The target is a YCII-related domain-containing protein from Actinomycetes.

Target sequence: MSPSENLPRFMILIYEREAPESALAAPPTVLEAHLRLPGRIAETGAQIISGNAMGPPEHAVSIRDNTPSSGSMSGSMLAGYFLVEASDMDHAVWIGRMIPVIDGWVEVRPVLMS

Starting antibody Fv, numbered sequentially along each chain: VH: QVQLQQSGPRLVRPSQTLSLTCAISGDSKSDSLSLDSWIRQSPSRGLEWLGRTLYSSYWINDYAVSVKSRITVNPDTSRNQFTLQLNSVTPEDTALYYCARDRMDHLFASFDPFAYWGQGTLVTVSS VL: QSALTQPASVSGSPGQSITISCTGTSSDGGRYGLVNWYQQHPDKAPKVLLYETSKRASGVSSRFSGSKSGNTASLTISGLQAEDQADYHCSSEVSADTLVFGGGTKLTVL

Predicted structure:
């Protein structure tokens, strides 16, 4: 097994005020940018480790003091995430700028267990 | 339920154009986008992605560098088909050719790679 | 562009765990995006096993798992069974408009 760089990991959290119900409902330029994103990230020397779209906040269950309740307590805007490996925070922020958002924002957070 | 059925010749002469068609049936998801690809397989090279087509607000094509000067992938939405044209073939283009379809259901999520494959067409390029 | 390198063959006995590697070769970059894994039985089209490095496709046994560290992705098959005898391929997007496959690995179950 050849040693290679074990790059730090970052969470890229994607918030949308009104995420489309499906890819077909997204603006065409956003759809194309999303399609190309894994390869574009790879070109920088980074990689996506994982990523998912999130279900709507009304499908969430919030748990406080071991007590579940329906819905999101943190707000309703989390639409998805990527976990990436990048060389440093500046690199991860550059990747964050590539993330195609419609009407929202991206938050880049380092993963402490790297 | 989704089926990809390939058709086209199994023998092509050197310097001619290889043309294959992939017909899609049973795909009833109207809110999904599809990416349609051609892939070939040979003993010496294994699987090779050749190119793809997709619709955004216009047709977009991506082609592998190794064939980019010779390849065209054409959609035909009126017949639910897409085609491969590979020009100026040589015996090194002898391979088992597959069509494949990807679906993209959601943004910000994983991309479903090559969920559906055609049956394969063995194309021999020889004199 | 770098190819994805897989061992040509691996073998194992029923019940064992085996791992198949997929390594980006050292050209400029050498790192790859998300890695997909496909199983191919003789005379059949490939079938997706894993996508996005570690996610199992619908209907795929939890005996199949995937991971990646640095430039190397791994497919692990635990509790090896006779029907696992097949060819295994990896793929990845290496640029915004280019996808590549590894050379393939023949798994023999002894």
């Amino acid at each position: 097994m050849s040693p290679s760089e074990n790059l730090p990991r970052f969470m890229i959290l994607i918030y949308e005020r009104e995420a489309p119900e499906s890819a077909l409902a997204a603006p065409p330029t956003v759809l194309e940018a999303h399609l190309r994103l894994p390869g574009r990230i790879a070109e920088t020397g980074a990689q996506i480790i994982s990523g998912n779209a999130m279900g709507p906040p009304e499908h969430a269950v919030s748990i406080r003091d071991n007590t579940p309740s329906s819905g999101s307590m943190s707000g309703s805007m989390l639409a998805g995430y990527f976990l990436v490996e990048a060389s440093d925070m500046d690199h991860a922020v550059w990747i964050g700028r590539m993330i195609p958002v419609i009407d929202g924002w991206v938050e880049v957070r380092p993963v402490l267990m790297s | 339920q989704v089926q990809l059925q390939q058709s086209g010749p199994r023998l092509v002469r050197p310097s001619q154009t290889l043309s294959l068609t992939c017909a899609i049936s049973g795909d009833s998801k109207s809110d999904s986008l599809s990416l349609d690809s051609w892939i070939r397989q040979s003993p010496s090279r294994g699987l090779e992605w050749l190119g793809r087509t997709l619709y955004s607000s216009y047709w977009i094509n991506d082609y592998a560098v190794s064939v980019k000067s010779r390849i065209t992938v054409n959609p035909d939405t009126s017949r639910n088909q897409f085609t491969l044209q590979l020009n100026s073939v040589t015996p090194e283009d002898t391979a088992l050719y597959y069509c494949a379809r990807d679906r993209m259901d959601h943004l910000f999520a994983s991309f479903d790679p090559f969920a559906y494959w055609g049956q394969g067409t063995l194309v021999t390029v020889s004199s | 562009q770098s190819a994805l390198t897989q061992p040509a063959s691996v073998s194992g006995s029923p019940g064992q765990s085996i791992t198949i590697s997929c390594t980006g070769t050292s050209s400029d970059g050498g790192r790859y995006g998300l890695v997909n894994w496909y199983q191919q039985h003789p005379d059949k089209a490939p079938k997706v096993l894993l996508y996005e490095t570690s996610k199992r496709a619908s209907g795929v046994s939890s005996r199949f798992s995937g991971s990646k560290s640095g430039n190397t992705a791994s497919l692990t098959i635990s509790g090896l069974q006779a029907e696992d005898q097949a060819d295994y391929h990896c793929s990845s997007e290496v640029s915004a408009d280019t996808l590549v496959f590894g050379g393939g690995t023949k798994l023999t179950v002894l």

All structures and outcomes here are computed rather than measured, and real binding may differ.

Trial 1 combines VH Phe108Lys, VH Ser110Val and VL Arg31Lys. The phenylalanine rests against target Ile14, His34 and Ala79, the serine grazes target Gly51, and the arginine hydrogen-bonds to the backbone of target Gly45. The binder is now predicted to bind far less readily, so the starting design stays. No reliable pose emerges, but replacing a packed aromatic ring with a charge is a plausible cost.

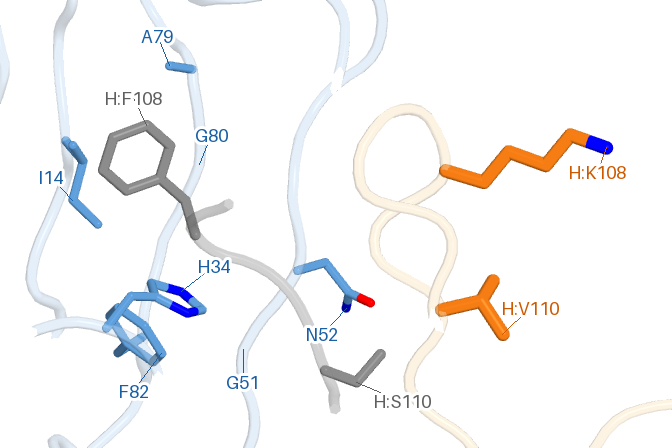
VH Phe108Lys and Ser110Val near target Ile14, His34 and Gly51, with old side chains gray, new ones orange and target residues blue. These views use one predicted model apiece and draw its polar contacts as dashes; only those that persist from model to model count as bonds in the text.

Trial 2 makes VH Ile60Tyr, VH Phe111Tyr and VL Lys55Asn. The two VH residues contact target Glu32 and Leu35, respectively, while the lysine hydrogen-bonds to target Gly51 and Asn52. This binder is expected to bind much more weakly than the best design so far and is discarded. Its placement is uncertain, though asparagine may be too short to keep the lysine's bonds.

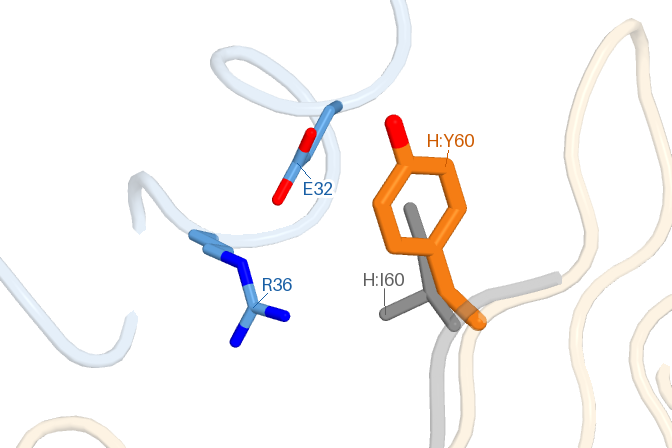
VH Ile60Tyr beside target Glu32 and Arg36.

Trial 3 introduces VH Leu107Asn, VL Gly33Ala and VL Ala96Trp. The leucine lies among target Pro20, Ala23, Ala26, Leu31 and His34. The glycine makes little contact, and the alanine's backbone hydrogen-bonds to target Arg36 and Glu43. The variant is dropped, with far worse predicted binding. With no dependable pose, lost hydrophobic packing and crowding by tryptophan are only possibilities.

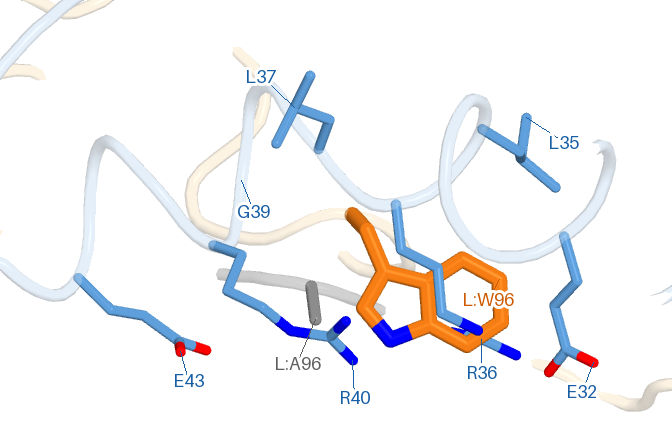
VL Ala96Trp near target Arg36, Arg40 and Glu43.

Trial 4 joins VH Phe111Tyr with VL Glu93Asp and Ala96Tyr. The phenylalanine meets target Leu35, while the glutamate skims the helix that the alanine's backbone bonds to. In the prediction, this binder greatly underperforms the best design so far and is set aside. Its contacts cannot be assigned. Tyrosine at VH 111 and a large ring at VL 96 have each accompanied two losses, making both suspect.

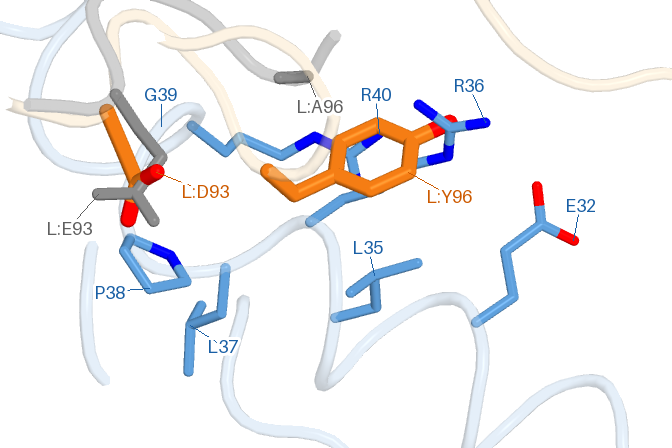
VL Ala96Tyr and Glu93Asp near target Arg36, Pro38 and Gly39.

Trial 5 makes VH Ser30Tyr, VH Ser32Val and VL Ser95Gly. The first serine brushes target Leu24, the second has no steady partner, and the third leans on target Glu43. The set amounts to a predicted gain for binding and is carried forward. VH Val32 now sits against target Leu24 and Pro28, whereas the tyrosine and glycine touch only lightly. Covering that nonpolar patch probably helps, although the mutations are not tested separately.

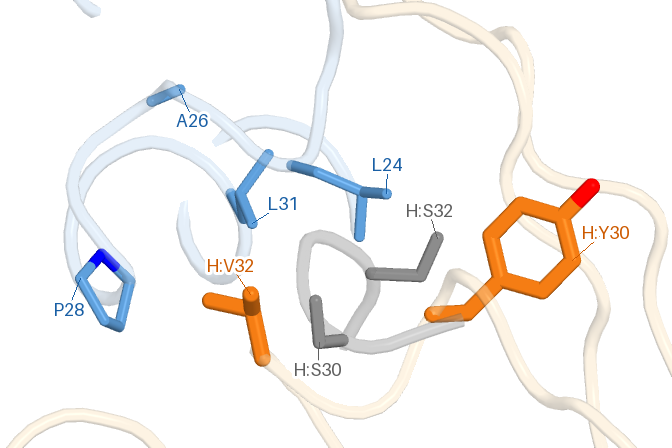
VH Ser32Val and Ser30Tyr near target Leu24, Pro28 and Leu31.

Trial 6 adds VH Leu33Ile, VL Tyr32Phe and VL Leu34Phe. The VH leucine contacts target Leu31, the tyrosine grazes target Ala42 and Gln47, and the VL leucine covers target Pro38 and Ile48. The binder is now expected to bind more readily, and all three mutations are kept. VH Ile33 retains its partner and VL Phe32 stays peripheral, while VL Phe34 extends its reach to target Ser50. The broader ring may better span this surface between helix and strand.

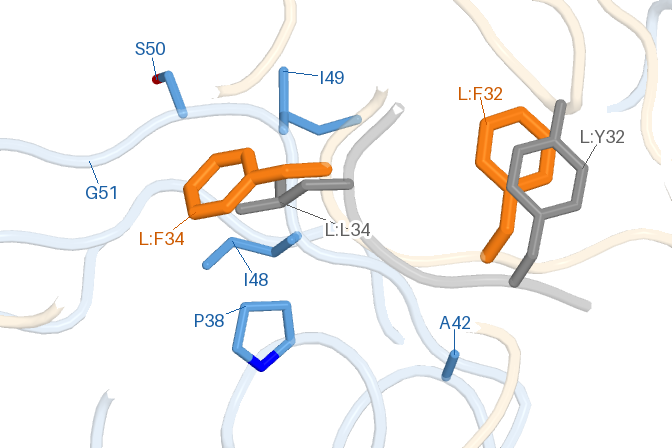
VL Leu34Phe and Tyr32Phe near target Pro38, Ile48 and Ser50.

Trial 7 tests VH Leu107Asn, VH Phe108Tyr and VL Phe34Trp. The leucine contacts target Pro20, Ala23 and Ala26, its neighbor meets target Ile14, His34, Ala53 and Ala79, and the VL ring covers target Pro38, Ile48 and Ser50. This binder is predicted to bind much more weakly than the best design so far and is rejected. The pose shifts: VH Asn107 retains only glancing contacts, and VH Tyr108 moves onto target Ala23, Ala26 and Leu31. VL Trp34 adds target Gly51 and Phe82, but that does not rescue the design. Polar asparagine may be a poor match for the leucine's nonpolar site.

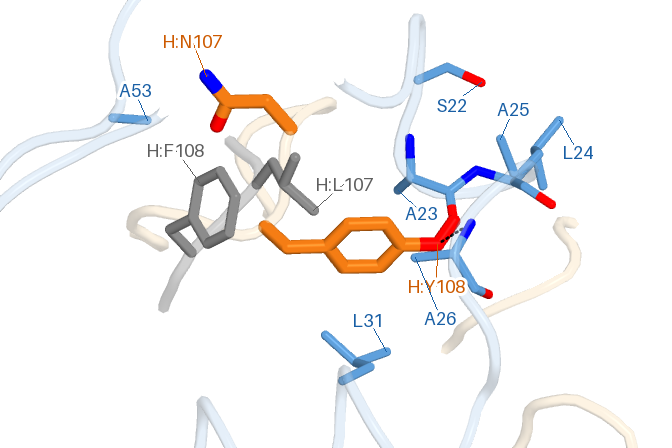
VH Phe108Tyr and Leu107Asn near target Ala23, Ala26, Leu31 and Ala53.

Trial 8 makes VH Leu35Ile, Met104Val and Phe108Pro. The original residues touch target Leu35, Leu31 and the patch around Ile14, respectively. Modelled binding is far worse, and the variant is dropped. There is no trustworthy pose, but proline removes the aromatic ring and constrains the backbone, which could distort CDR-H3.

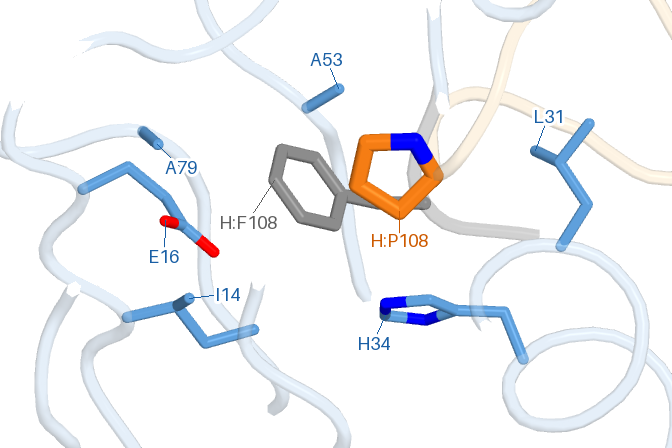
VH Phe108Pro near target Ile14, His34, Ala53 and Ala79.

Trial 9 combines VH Ser57Phe and Ile60Thr with VL Phe32Ile and Glu93His. All four original residues make only light contact, the VH pair around target Pro28 and Glu32, the VL pair around target Ala42. The binder is computed to fall far short of the best design so far and is not kept. It has no reliable pose, and the old contacts do not explain the loss.

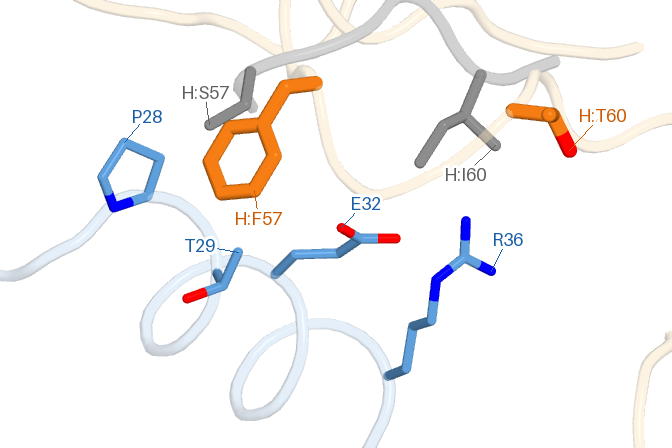
VH Ser57Phe and Ile60Thr near target Pro28, Glu32 and Arg36.

Trial 10 introduces VH Leu54Glu and Leu107Ser with VL Glu93Met and Gly95Asn. VH Leu54 lies against target Glu32 and Leu35, VH Leu107 occupies the patch by target Pro20, and both VL residues brush target Gly39. The result is a large predicted loss, and the set is discarded. The pose is unresolved, but glutamate could repel target Glu32, and serine offers little hydrophobic surface.

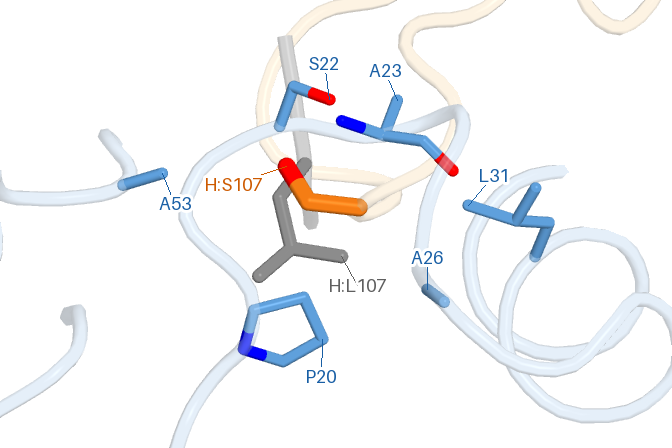
VH Leu107Ser near target Pro20, Ala23 and Ala26.

Trial 11 makes VH Val32Ile, VH Leu107Phe and VL Arg31Met. The valine touches target Leu24 and Leu31, and the leucine target Pro20, Ala23 and Ala26. The arginine lies along target Leu7 and Gly45 to Gln47 and forms a salt bridge with target Glu85. The binder is now predicted to bind far less readily, so nothing is retained. VH Ile32 keeps target Leu24 and VH Phe107 reaches target Val30 and Ile102, but VL Met31 loses the salt bridge and most packing. Because lysine here also accompanied a loss, arginine's reach and shape may matter alongside its charge.

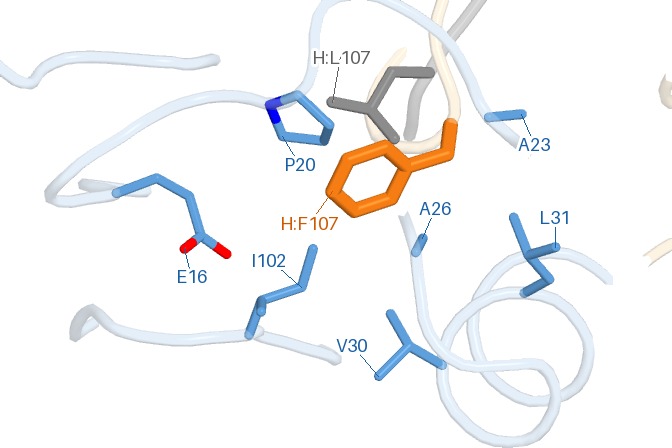
VH Leu107Phe near target Pro20, Ala26, Val30 and Ile102.

Trial 12 tests VH Ser56Thr, Phe108Tyr and Phe111Trp with VL Asp97Gly. The serine hydrogen-bonds to target Glu32, both rings contact target His34, and the aspartate grazes target Arg36. This binder is expected to bind about as strongly as the best design so far, which stays in place. VH Tyr108 preserves the ring's packing and adds hydrogen bonds to target Glu16 and Ala53, while VH Trp111 rests on target Leu35. Bonds lost to target Glu32 and Arg36 may offset the gains. Tyrosine can evidently fit at VH 108, so it is unlikely to explain trial 7 alone.

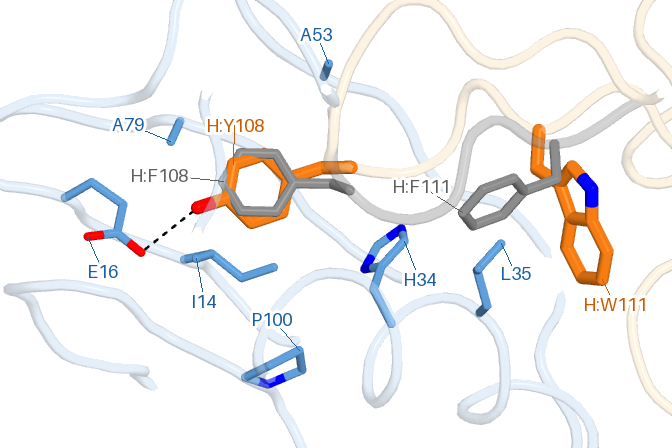
VH Phe108Tyr and Phe111Trp near target Glu16, His34, Leu35 and Ala53.

Trial 13 combines VH Ser56Ile, His106Lys and Ala109Phe with VL Glu93Gln. The serine contacts target Pro28 and Glu32, while the others only skim target Ala23, His34 and the region of Gly39, respectively. The variant is kept, with better predicted binding. VH Phe109 settles among target Ala23, Ala26, Val30, Leu31 and His34, as VH Leu107 and Phe108 give up some contacts. VH Ile56 rests on target Glu32, VH Lys106 bonds backbone to backbone with target Ala23, and VL Gln93 hydrogen-bonds to the backbone of target Leu35. Filling a largely nonpolar site with a ring is a likely contributor, though the credit cannot be divided.

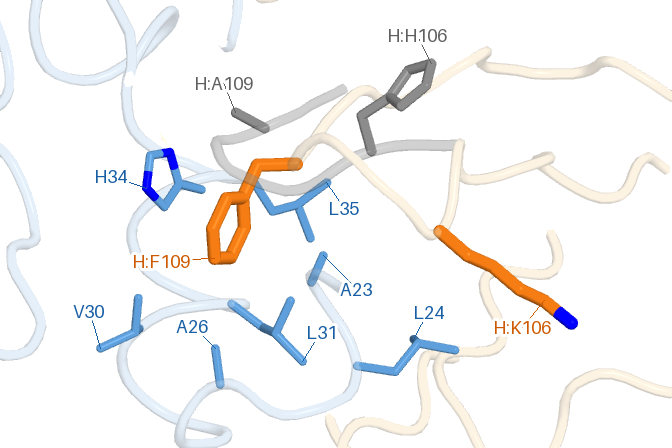
VH Ala109Phe and His106Lys near target Ala23, Leu24, Val30 and His34.

Trial 14 makes VH Ile56Val and restores three starting residues through VH Val32Ser, VL Phe32Tyr and VL Phe34Leu. Beforehand, the isoleucine contacts target Glu32, the valine meets target Leu24, VL Phe32 is peripheral, and VL Phe34 spans target Pro38, Ile48, Ser50 and Phe82. The binder is predicted to greatly underperform the best design so far and is rejected. VH Ser32 scarcely reaches target Leu24, VL Leu34 loses target Ser50 and Phe82, and VL Arg31 and Lys68 lose bonds to the target backbone. This supports, without isolating, the value of VH Val32 and VL Phe34.

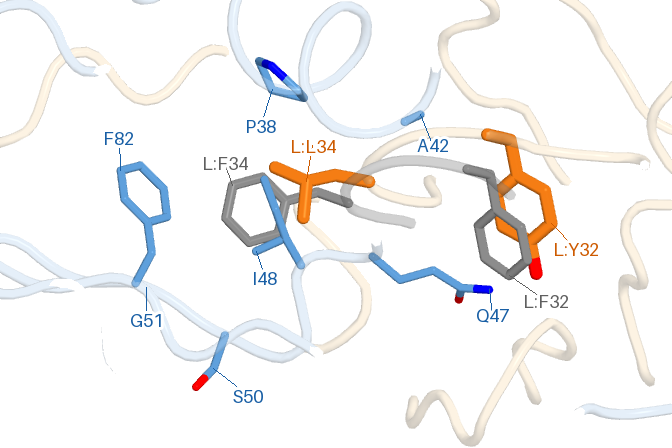
VL Phe34Leu and Phe32Tyr near target Pro38, Ile48, Ser50 and Phe82.

The best design overall carries the mutations of trials 5, 6 and 13 and is predicted to bind far better than the start.

Final sequence: VH: QVQLQQSGPRLVRPSQTLSLTCAISGDSKYDVISLDSWIRQSPSRGLEWLGRTLYISYWINDYAVSVKSRITVNPDTSRNQFTLQLNSVTPEDTALYYCARDRMDKLFFSFDPFAYWGQGTLVTVSS VL: QSALTQPASVSGSPGQSITISCTGTSSDGGRFGFVNWYQQHPDKAPKVLLYETSKRASGVSSRFSGSKSGNTASLTISGLQAEDQADYHCSSQVGADTLVFGGGTKLTVL

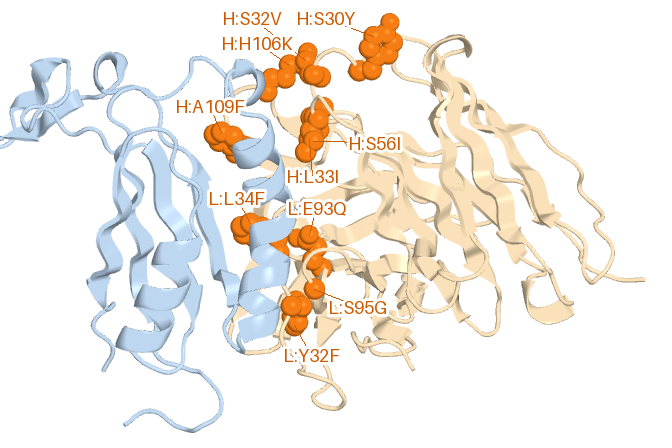
The final complex, with the target pale blue, the binder pale orange and side chains that differ from the start as orange spheres.

The predictions favor hydrophobic coverage of the target from Ala23 to Leu35, with valine at VH 32 and phenylalanine at VH 109 and 111. They also favor an aromatic ring at VH 108 by target Ala53, and phenylalanine at VL 34 across target Pro38 and the adjacent strands. Polar contacts surround this core: VH Asp62 pairs with target Arg36, VL Arg31 and Gln93 bond to the target backbone, and VL Lys55 and Lys68 reach target Asn52 and Gln47. VL 96 is best left small, since it hydrogen-bonds through its backbone.

Judging from mutations made in groups, the predictions disfavor replacing VH Leu107 or VL Arg31, and placing lysine or proline at VH 108, tyrosine at VH 111, a large ring at VL 96, or an acid at VH 54 beside target Glu32.